# Nanobody changes against the HigA antidote protein

A tyrosine, able both to pack with its ring and to hydrogen-bond through its hydroxyl, sits on a helix of the target, a bacterial HigA family addiction module antidote protein.

Target sequence: MDDPITPGEVLLEEYLKPMGVSQNAMARAIGVAPGVINEIVCDRRSITLVLSIRFGAFFGQSDDFWHGLQVECDFRKLAREKKRLTDSIRPASTLGRIKDTS

Starting nanobody: QVKLQESGGGLVQPGESLTLSCAVSVRLDDLVRVGWYRQAPGKQREMVASIIARRFLRYLDSVKGRFTVSRDNTKNTVKLQMNSLKPEDTAIYYCNAERIYNGQLNGYWGQGTQVTVSS

Computed backbone of the complex, before any changes:
């Protein structure tokens, strides 16, 4: 119950099952290879922007809906590793001012 | 089937706050997505804030940190707290919801409420 919900879990449990749409039917409808939807459902494949556009067209949602969900879930997964990823990183403020030339 | 009624719009000065409310005619837990869109004159309607699967919050980049979307299950309403309002936030704000019922995904819209931030 404490693990972050994945985009694949949302897709399966909140959309496909209540709609009565199989994973294979969705794959055919959006023009992706067999098994792509299952890989997303099983959290073995991330929802890219291209997939998000296809999902949005399928469900009648914005192009970035599913990709945004993927990004949010990715941040939640990495929250447990944040200390390890950042322990040795010094903030820019400790090195002097960094100029923004862009 | 699903009726959405917005309220709380009005005229305010820059920097002020408003709270929009959306009364929903079905249980909030029956909605897979609920949120707020806005449309300024001559522009396309854009997502402002969404609650997805009762738990994921998404915001338009330009309103992050200023706007907060939330649910009030006691009053069966969805709220948008809008702080630090700017003239560019002037728009008609629409409540929007999606529900899956009898195997069909359906979208619903309210009538909209005007928010005007004077310059």
């Amino acid at each position: 119950m404490d693990d972050p919900i994945t985009p694949g879990e949302v897709l399966l449990e909140e959309y496909l099952k209540p709609m009565g749409v199989s994973q294979n039917a969705m794959a055919r409808a959006i023009g992706v290879a067999p098994g792509v939807i299952n890989e997303i459902v099983c959290d073995r494949r991330s929802i890219t922007l291209v997939l998000s556009i296809r999902f949005g067209a399928f469900f009648g949602q914005s192009d970035d809906f599913w990709h945004g969900l993927q990004v949010e879930c990715d941040f939640r997964k990495l929250a447990r590793e944040k200390k390890r990823l950042t322990d040795s990183i010094r903030p820019a403020s400790t090195l002097g001012r960094i100029k923004d030339t862009s | 089937q699903v009726k959405l009624q917005e309220s709380g719009g009005g005229l305010v000065q820059p920097g002020e706050s408003l709270t929009l409310s959306c009364a929903v005619s079905v249980r909030l837990d029956d909605l897979v997505r609920v949120g707020w869109y806005r449309q300024a004159p001559g522009k396309q309607r854009e997502m402002v804030a969404s609650i997805i699967a009762r738990r994921f919050l998404r915001y338009l980049d330009s309103v992050k940190g200023r706007f907060t979307v939330s649910r009030d299950n006691t009053k069966n309403t969805v709220k948008l707290q809008m702080n630090s309002l700017k003239p560019e936030d002037t728009a008609i704000y629409y409540c929007n919801a999606e529900r899956i019922y009898n195997g069909q995904l359906n979208g619903y819209w309210g009538q909209g409420t005007q928010v005007t931030v004077s310059s």

All structures and binding outcomes here are computational estimates, and none has been measured. Each variant is compared with the parent, the best design so far. Numbering is sequential along each chain, and residues are the nanobody's unless assigned to the target.

## Tyrosine, histidine and phenylalanine in place of Arg54, Arg58 and Leu105

The starting nanobody cannot be placed reliably on the target, so these CDR2 arginines and CDR3 leucine have no assignable contacts. The changes are predicted to hurt binding. The variant's placement is also uncertain, leaving the cause unknown.

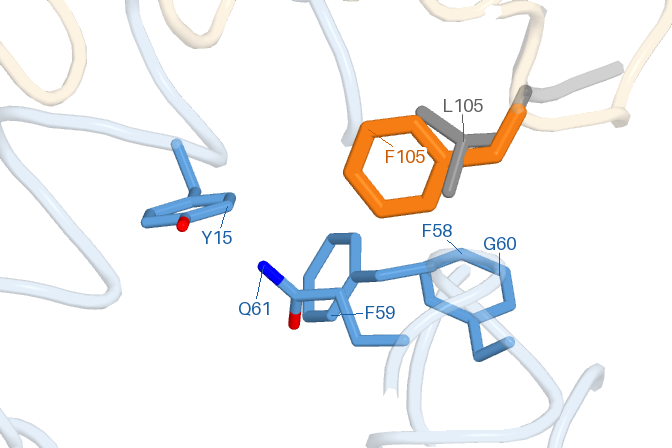
Phenylalanine (orange) in place of Leu105 (gray) near target Tyr15, Phe59 and Gln61 (blue), with the parent laid onto the variant's pose. Dashes in these pictures mark polar contacts in a single prediction; some don't hold up in repeat predictions, and the text doesn't count them.

## Valine, arginine and valine in place of Ile52, Phe56 and Arg58

All three lie in CDR2, without defined partners. In this variant, the modelled interaction is weakened. No dependable pose emerges to explain why.

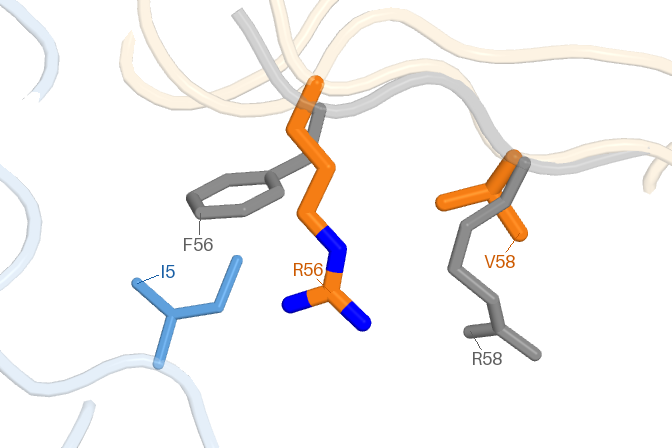
Arginine and valine in place of Phe56 and Arg58, with target Ile5 and the parent laid onto the variant's pose.

## Isoleucine, proline and serine in place of Val32, Arg33 and Arg55

Contacts are undefined for Val32 and Arg33 in CDR1 and Arg55 in CDR2. Once the changes are made, the predicted interaction is undermined. Neither model is reliable enough to suggest a reason.

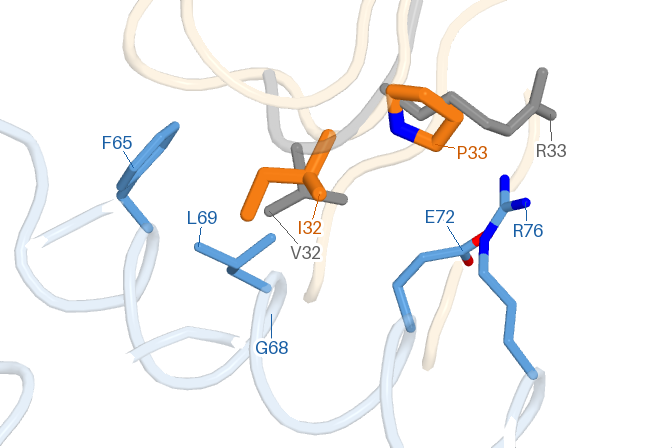
Isoleucine and proline in place of Val32 and Arg33 near target Phe65, Leu69 and Glu72, with the parent laid onto the variant's pose.

## Isoleucine in place of Leu105

Leu105 in CDR3 has no established partners. As a result of this change, predicted affinity is gained, and the variant becomes the parent. A credible pose appears, with Ile105 against target Tyr15, Met19 and Phe59. Isoleucine branches nearer the backbone than leucine, which may fit this hydrophobic patch better.

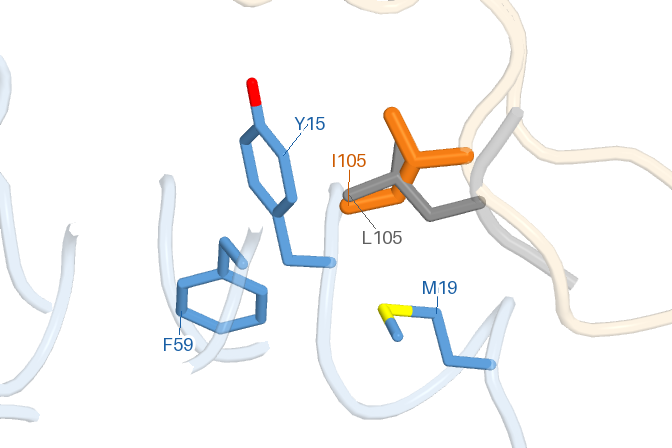
Isoleucine in place of Leu105 beside target Tyr15, Met19 and Phe59.

## Leucine, threonine and threonine in place of Phe56, Arg58 and Ile105

Phe56 rests on target Ile5, Leu69, Glu72, Cys73 and Arg76, while Arg58 grazes target Asp64, Phe65, Gly68 and Leu69. Ile105 covers the hydrophobic patch. The changes are predicted to hurt binding badly, and the pose becomes uncertain. Polar threonine may suit that patch poorly, though its effect is not isolated.

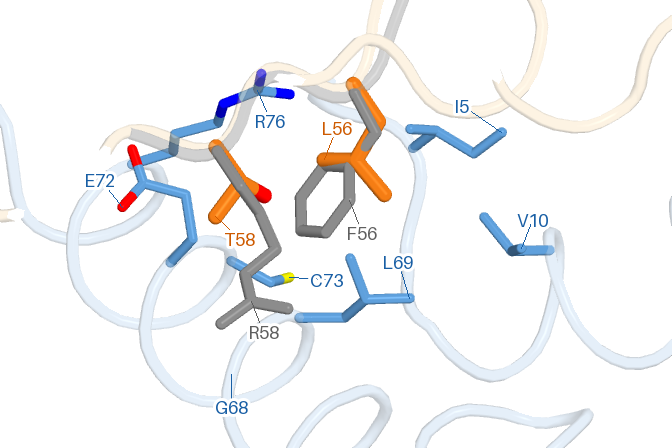
Leucine and threonine in place of Phe56 and Arg58, laid onto the parent's pose near target Ile5, Leu69 and Arg76.

## Aspartate in place of Gly103

Gly103 in CDR3 brushes target Pro18 and Met19. In the aspartate variant, the computed interaction is weakened. No reliable pose remains; a charge may be unwelcome beside these nonpolar residues, or the loop may need glycine's flexibility.

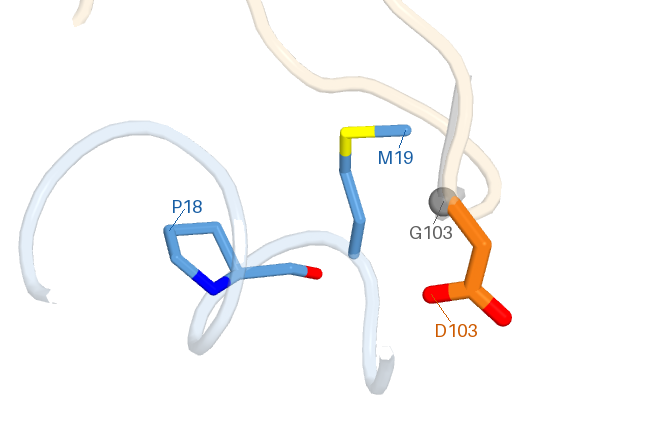
Aspartate in place of Gly103, with target Pro18 and Met19.

## Phenylalanine, tyrosine and lysine in place of Ile52, Ala53 and Arg58

Ile52 lies against target Phe65 and Leu69, and Ala53 against target Val10 and Glu14; Arg58 makes only glancing contact. Once the changes are made, the predicted interaction is severely undermined. Placement becomes unreliable, perhaps because two added rings crowd CDR2.

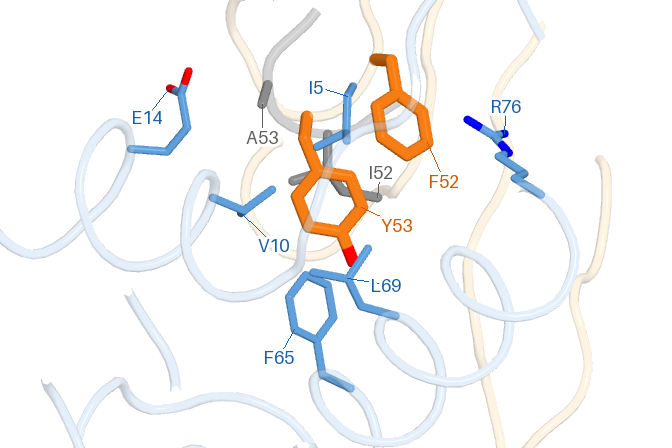
Phenylalanine and tyrosine in place of Ile52 and Ala53, with target Val10, Glu14, Phe65 and Leu69.

## Leucine in place of Ala53

Ala53 sits against target Val10 and Glu14. As a result of this single change, much predicted affinity is lost. The nanobody has no dependable pose, suggesting little room here beyond a methyl group.

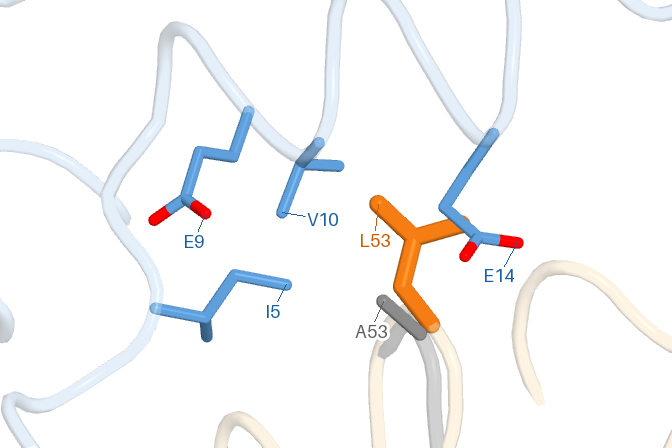
Leucine in place of Ala53, laid onto the parent's pose near target Val10 and Glu14.

## Threonine, valine and leucine in place of Val32, Ile52 and Arg58

Val32 contacts target Glu14 and Tyr15. Ile52 meets target Phe65 and Leu69, which Arg58 only skims. The changes are predicted to help binding, and all carry forward.

Leu58 settles against target Phe65, Leu69 and Glu72, Val52 keeps its predecessor's partners, and Thr32 makes lighter contact. Glu98 in CDR3 now lies against target Tyr15 and hydrogen-bonds to it and to target Gln61. Better nonpolar packing and these bonds plausibly contribute, but no single change can take the credit.

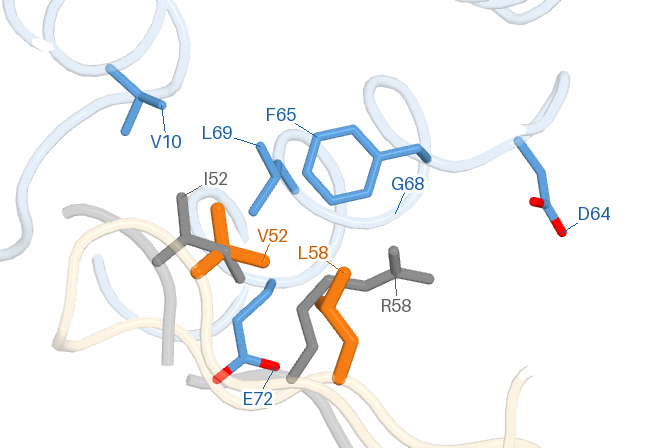
Valine and leucine in place of Ile52 and Arg58 beside target Phe65, Leu69 and Glu72.

## Valine in place of Leu58

Leu58 spans target Phe65, Leu69 and Glu72. In the valine variant, the modelled interaction is weakened. Val58 only grazes target Leu69 and is probably too short to pack against this helix.

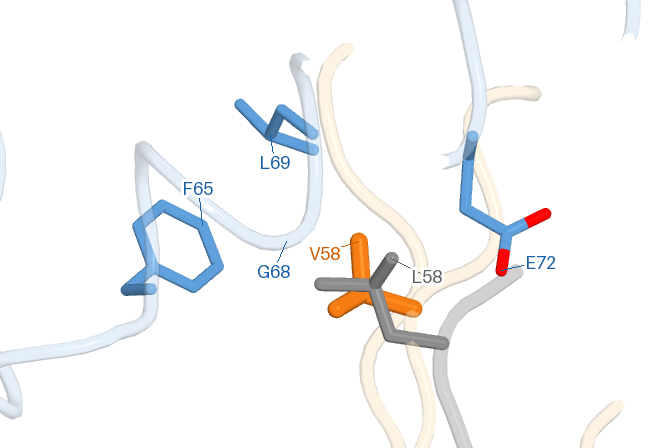
Valine in place of Leu58 near target Phe65, Leu69 and Glu72.

## Leucine in place of Phe56

Phe56 contacts target Ile5, Val10, Leu69, Glu72, Cys73 and Arg76. Once the change is made, the predicted interaction is strengthened, giving a new parent. Leu56 retains target Ile5, Leu69 and Arg76, while Arg55 gains a salt bridge to target Glu9. The smaller side chain may let CDR2 settle where those charges can pair.

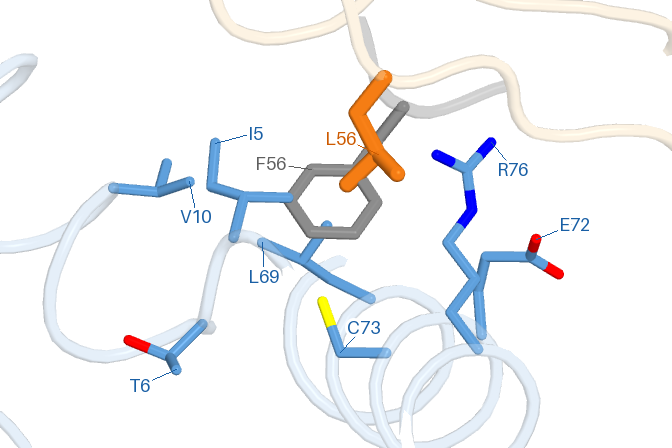
Leucine in place of Phe56 beside target Ile5, Leu69 and Arg76.

## Leucine in place of Thr32

Thr32 lightly touches target Glu14 and Tyr15. As a result of the change, computed affinity falls sharply. Leu32 presses against both, but Glu98 and Ile100 lose their packing against target Tyr15. Extra bulk in CDR1 seems to displace CDR3 from the ring.

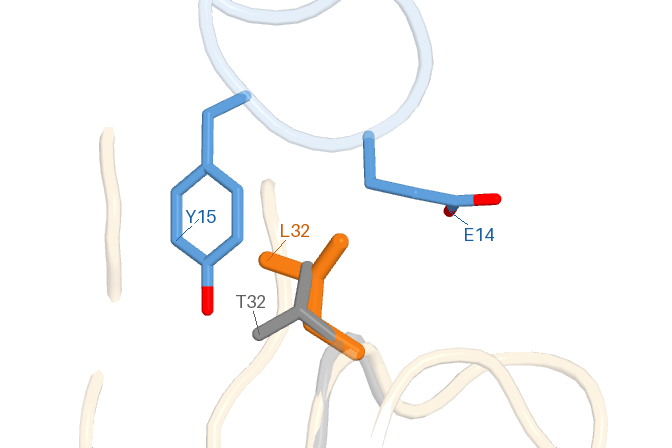
Leucine in place of Thr32 beside target Glu14 and Tyr15.

## Asparagine, valine and threonine in place of Ala53, Arg55 and Ile100

Ala53 meets target Glu14, Arg55 touches target Ile5 and pairs with target Glu9, and Ile100 covers target Tyr15, Pro18 and Met19. The changes are expected to hurt binding greatly. No trustworthy pose remains. Crowding, a lost charge and reduced hydrophobic contact could each contribute.

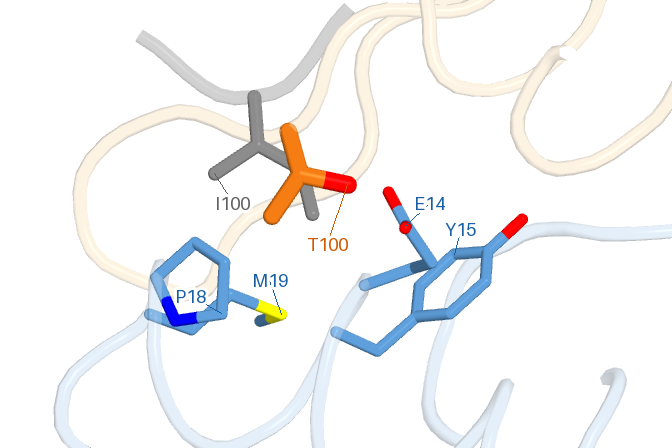
Threonine in place of Ile100, laid onto the parent's pose near target Tyr15, Pro18 and Met19.

## Glutamate in place of Ile105

Ile105 nestles against target Tyr15, Met19 and Phe59. In the glutamate variant, the predicted interaction is greatly weakened. Placement becomes uncertain, probably because burying a carboxylate in this patch is costly.

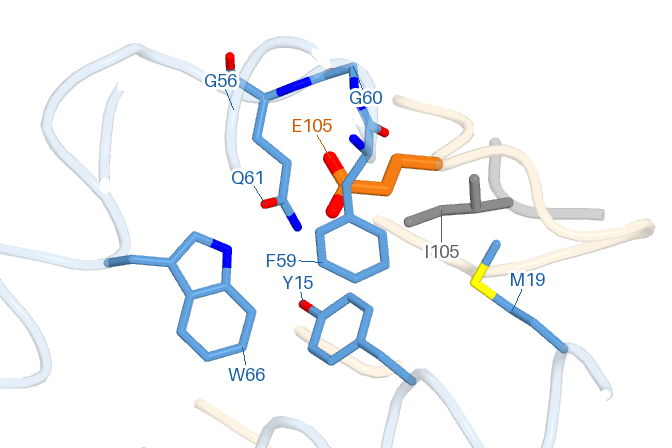
Glutamate in place of Ile105, laid onto the parent's pose near target Tyr15, Met19 and Phe59.

## Asparagine, phenylalanine and leucine in place of Arg33, Leu56 and Ile105

Arg33 leans on target Phe65, Leu56 on target Ile5, Leu69 and Arg76, and Ile105 on the hydrophobic patch. Once the changes are made, the modelled interaction is severely undermined.

All three positions keep their partners, Asn33 adds a hydrogen bond to target Tyr15, and positions 32, 52, 53 and 56 gain packing. However, Arg55 loses its salt bridge and Glu98 its packing against target Tyr15. Reversing two previously favorable changes probably outweighs the additions, though Asn33 may share the blame.

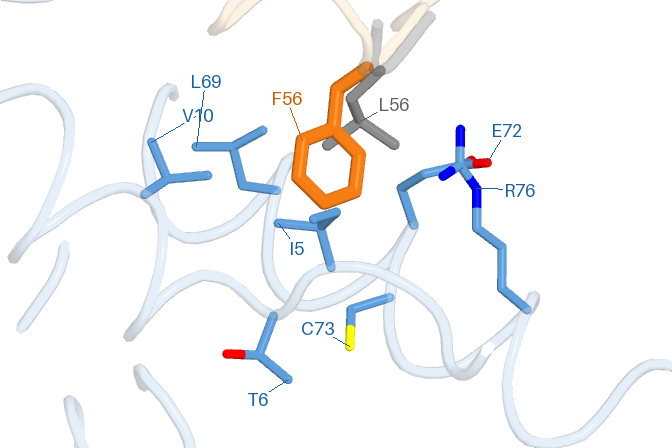
Phenylalanine in place of Leu56 beside target Ile5, Val10, Leu69 and Arg76.

## Phenylalanine in place of Ile105

Ile105 contacts target Tyr15, Met19 and Phe59. As a result of the change, predicted affinity is lost. Phe105 keeps those partners and Thr32 packs more closely, but Glu98 shifts its packing from target Tyr15 to target Gln61, and Leu56 loses its packing against target Leu69. The larger ring may nudge the whole interface.

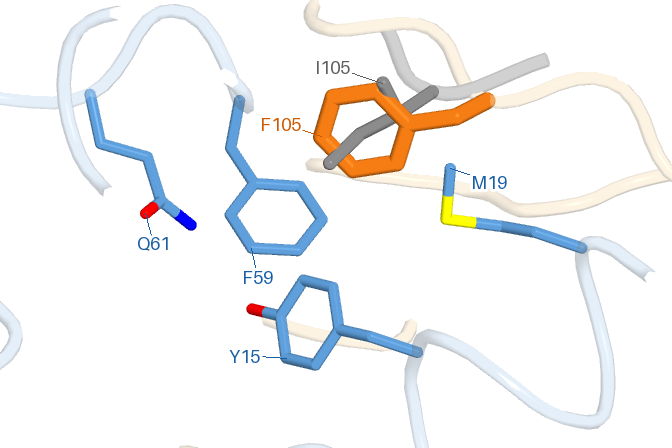
Phenylalanine in place of Ile105 beside target Tyr15, Met19, Phe59 and Gln61.

## Threonine in place of Glu98

Glu98 hydrogen-bonds to target Tyr15 and Gln61 and rests against that tyrosine. The change is predicted to hurt binding badly. No reliable pose survives; threonine is uncharged and probably too short to bridge both partners.

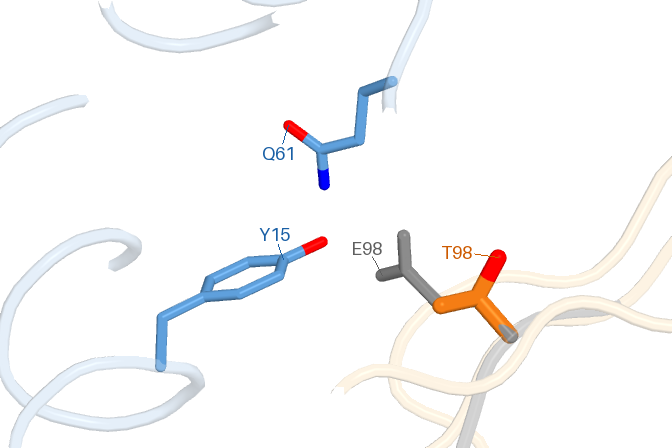
Threonine in place of Glu98, laid onto the parent's pose near target Tyr15 and Gln61.

## The resulting design

The best design carries Thr32, Val52, Leu56, Leu58 and Ile105. Its predicted binding is far better than the starting nanobody's, with moderate confidence in the modelled interface.

Final sequence: QVKLQESGGGLVQPGESLTLSCAVSVRLDDLTRVGWYRQAPGKQREMVASIVARRLLLYLDSVKGRFTVSRDNTKNTVKLQMNSLKPEDTAIYYCNAERIYNGQINGYWGQGTQVTVSS

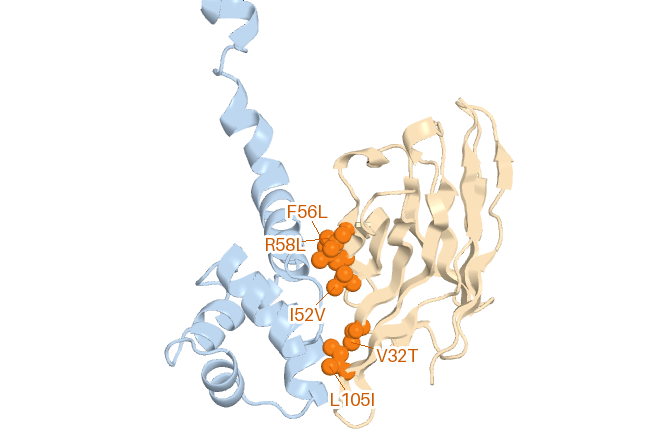
The whole final complex, with the target pale blue, the nanobody pale orange and the changed side chains as orange spheres.

## What the target wants

The predictions favor surrounding target Tyr15 with CDR3: isoleucines at 100 and 105 for hydrophobic packing, and glutamate at 98 for hydrogen bonds. In CDR2, they favor leucines at 56 and 58 against target Leu69, a small alanine at 53, and Arg54 and Arg55 paired with target Glu14 and Glu9, respectively. Val52 and CDR1's Arg33 cover target Phe65, while position 32 stays compact.

They disfavor bulk at 32 or 53, shortening at 58 or 98, aspartate at 103, and a charge, a ring or even leucine at 105. Added contacts are not expected to pay when they cost CDR3 its packing against target Tyr15.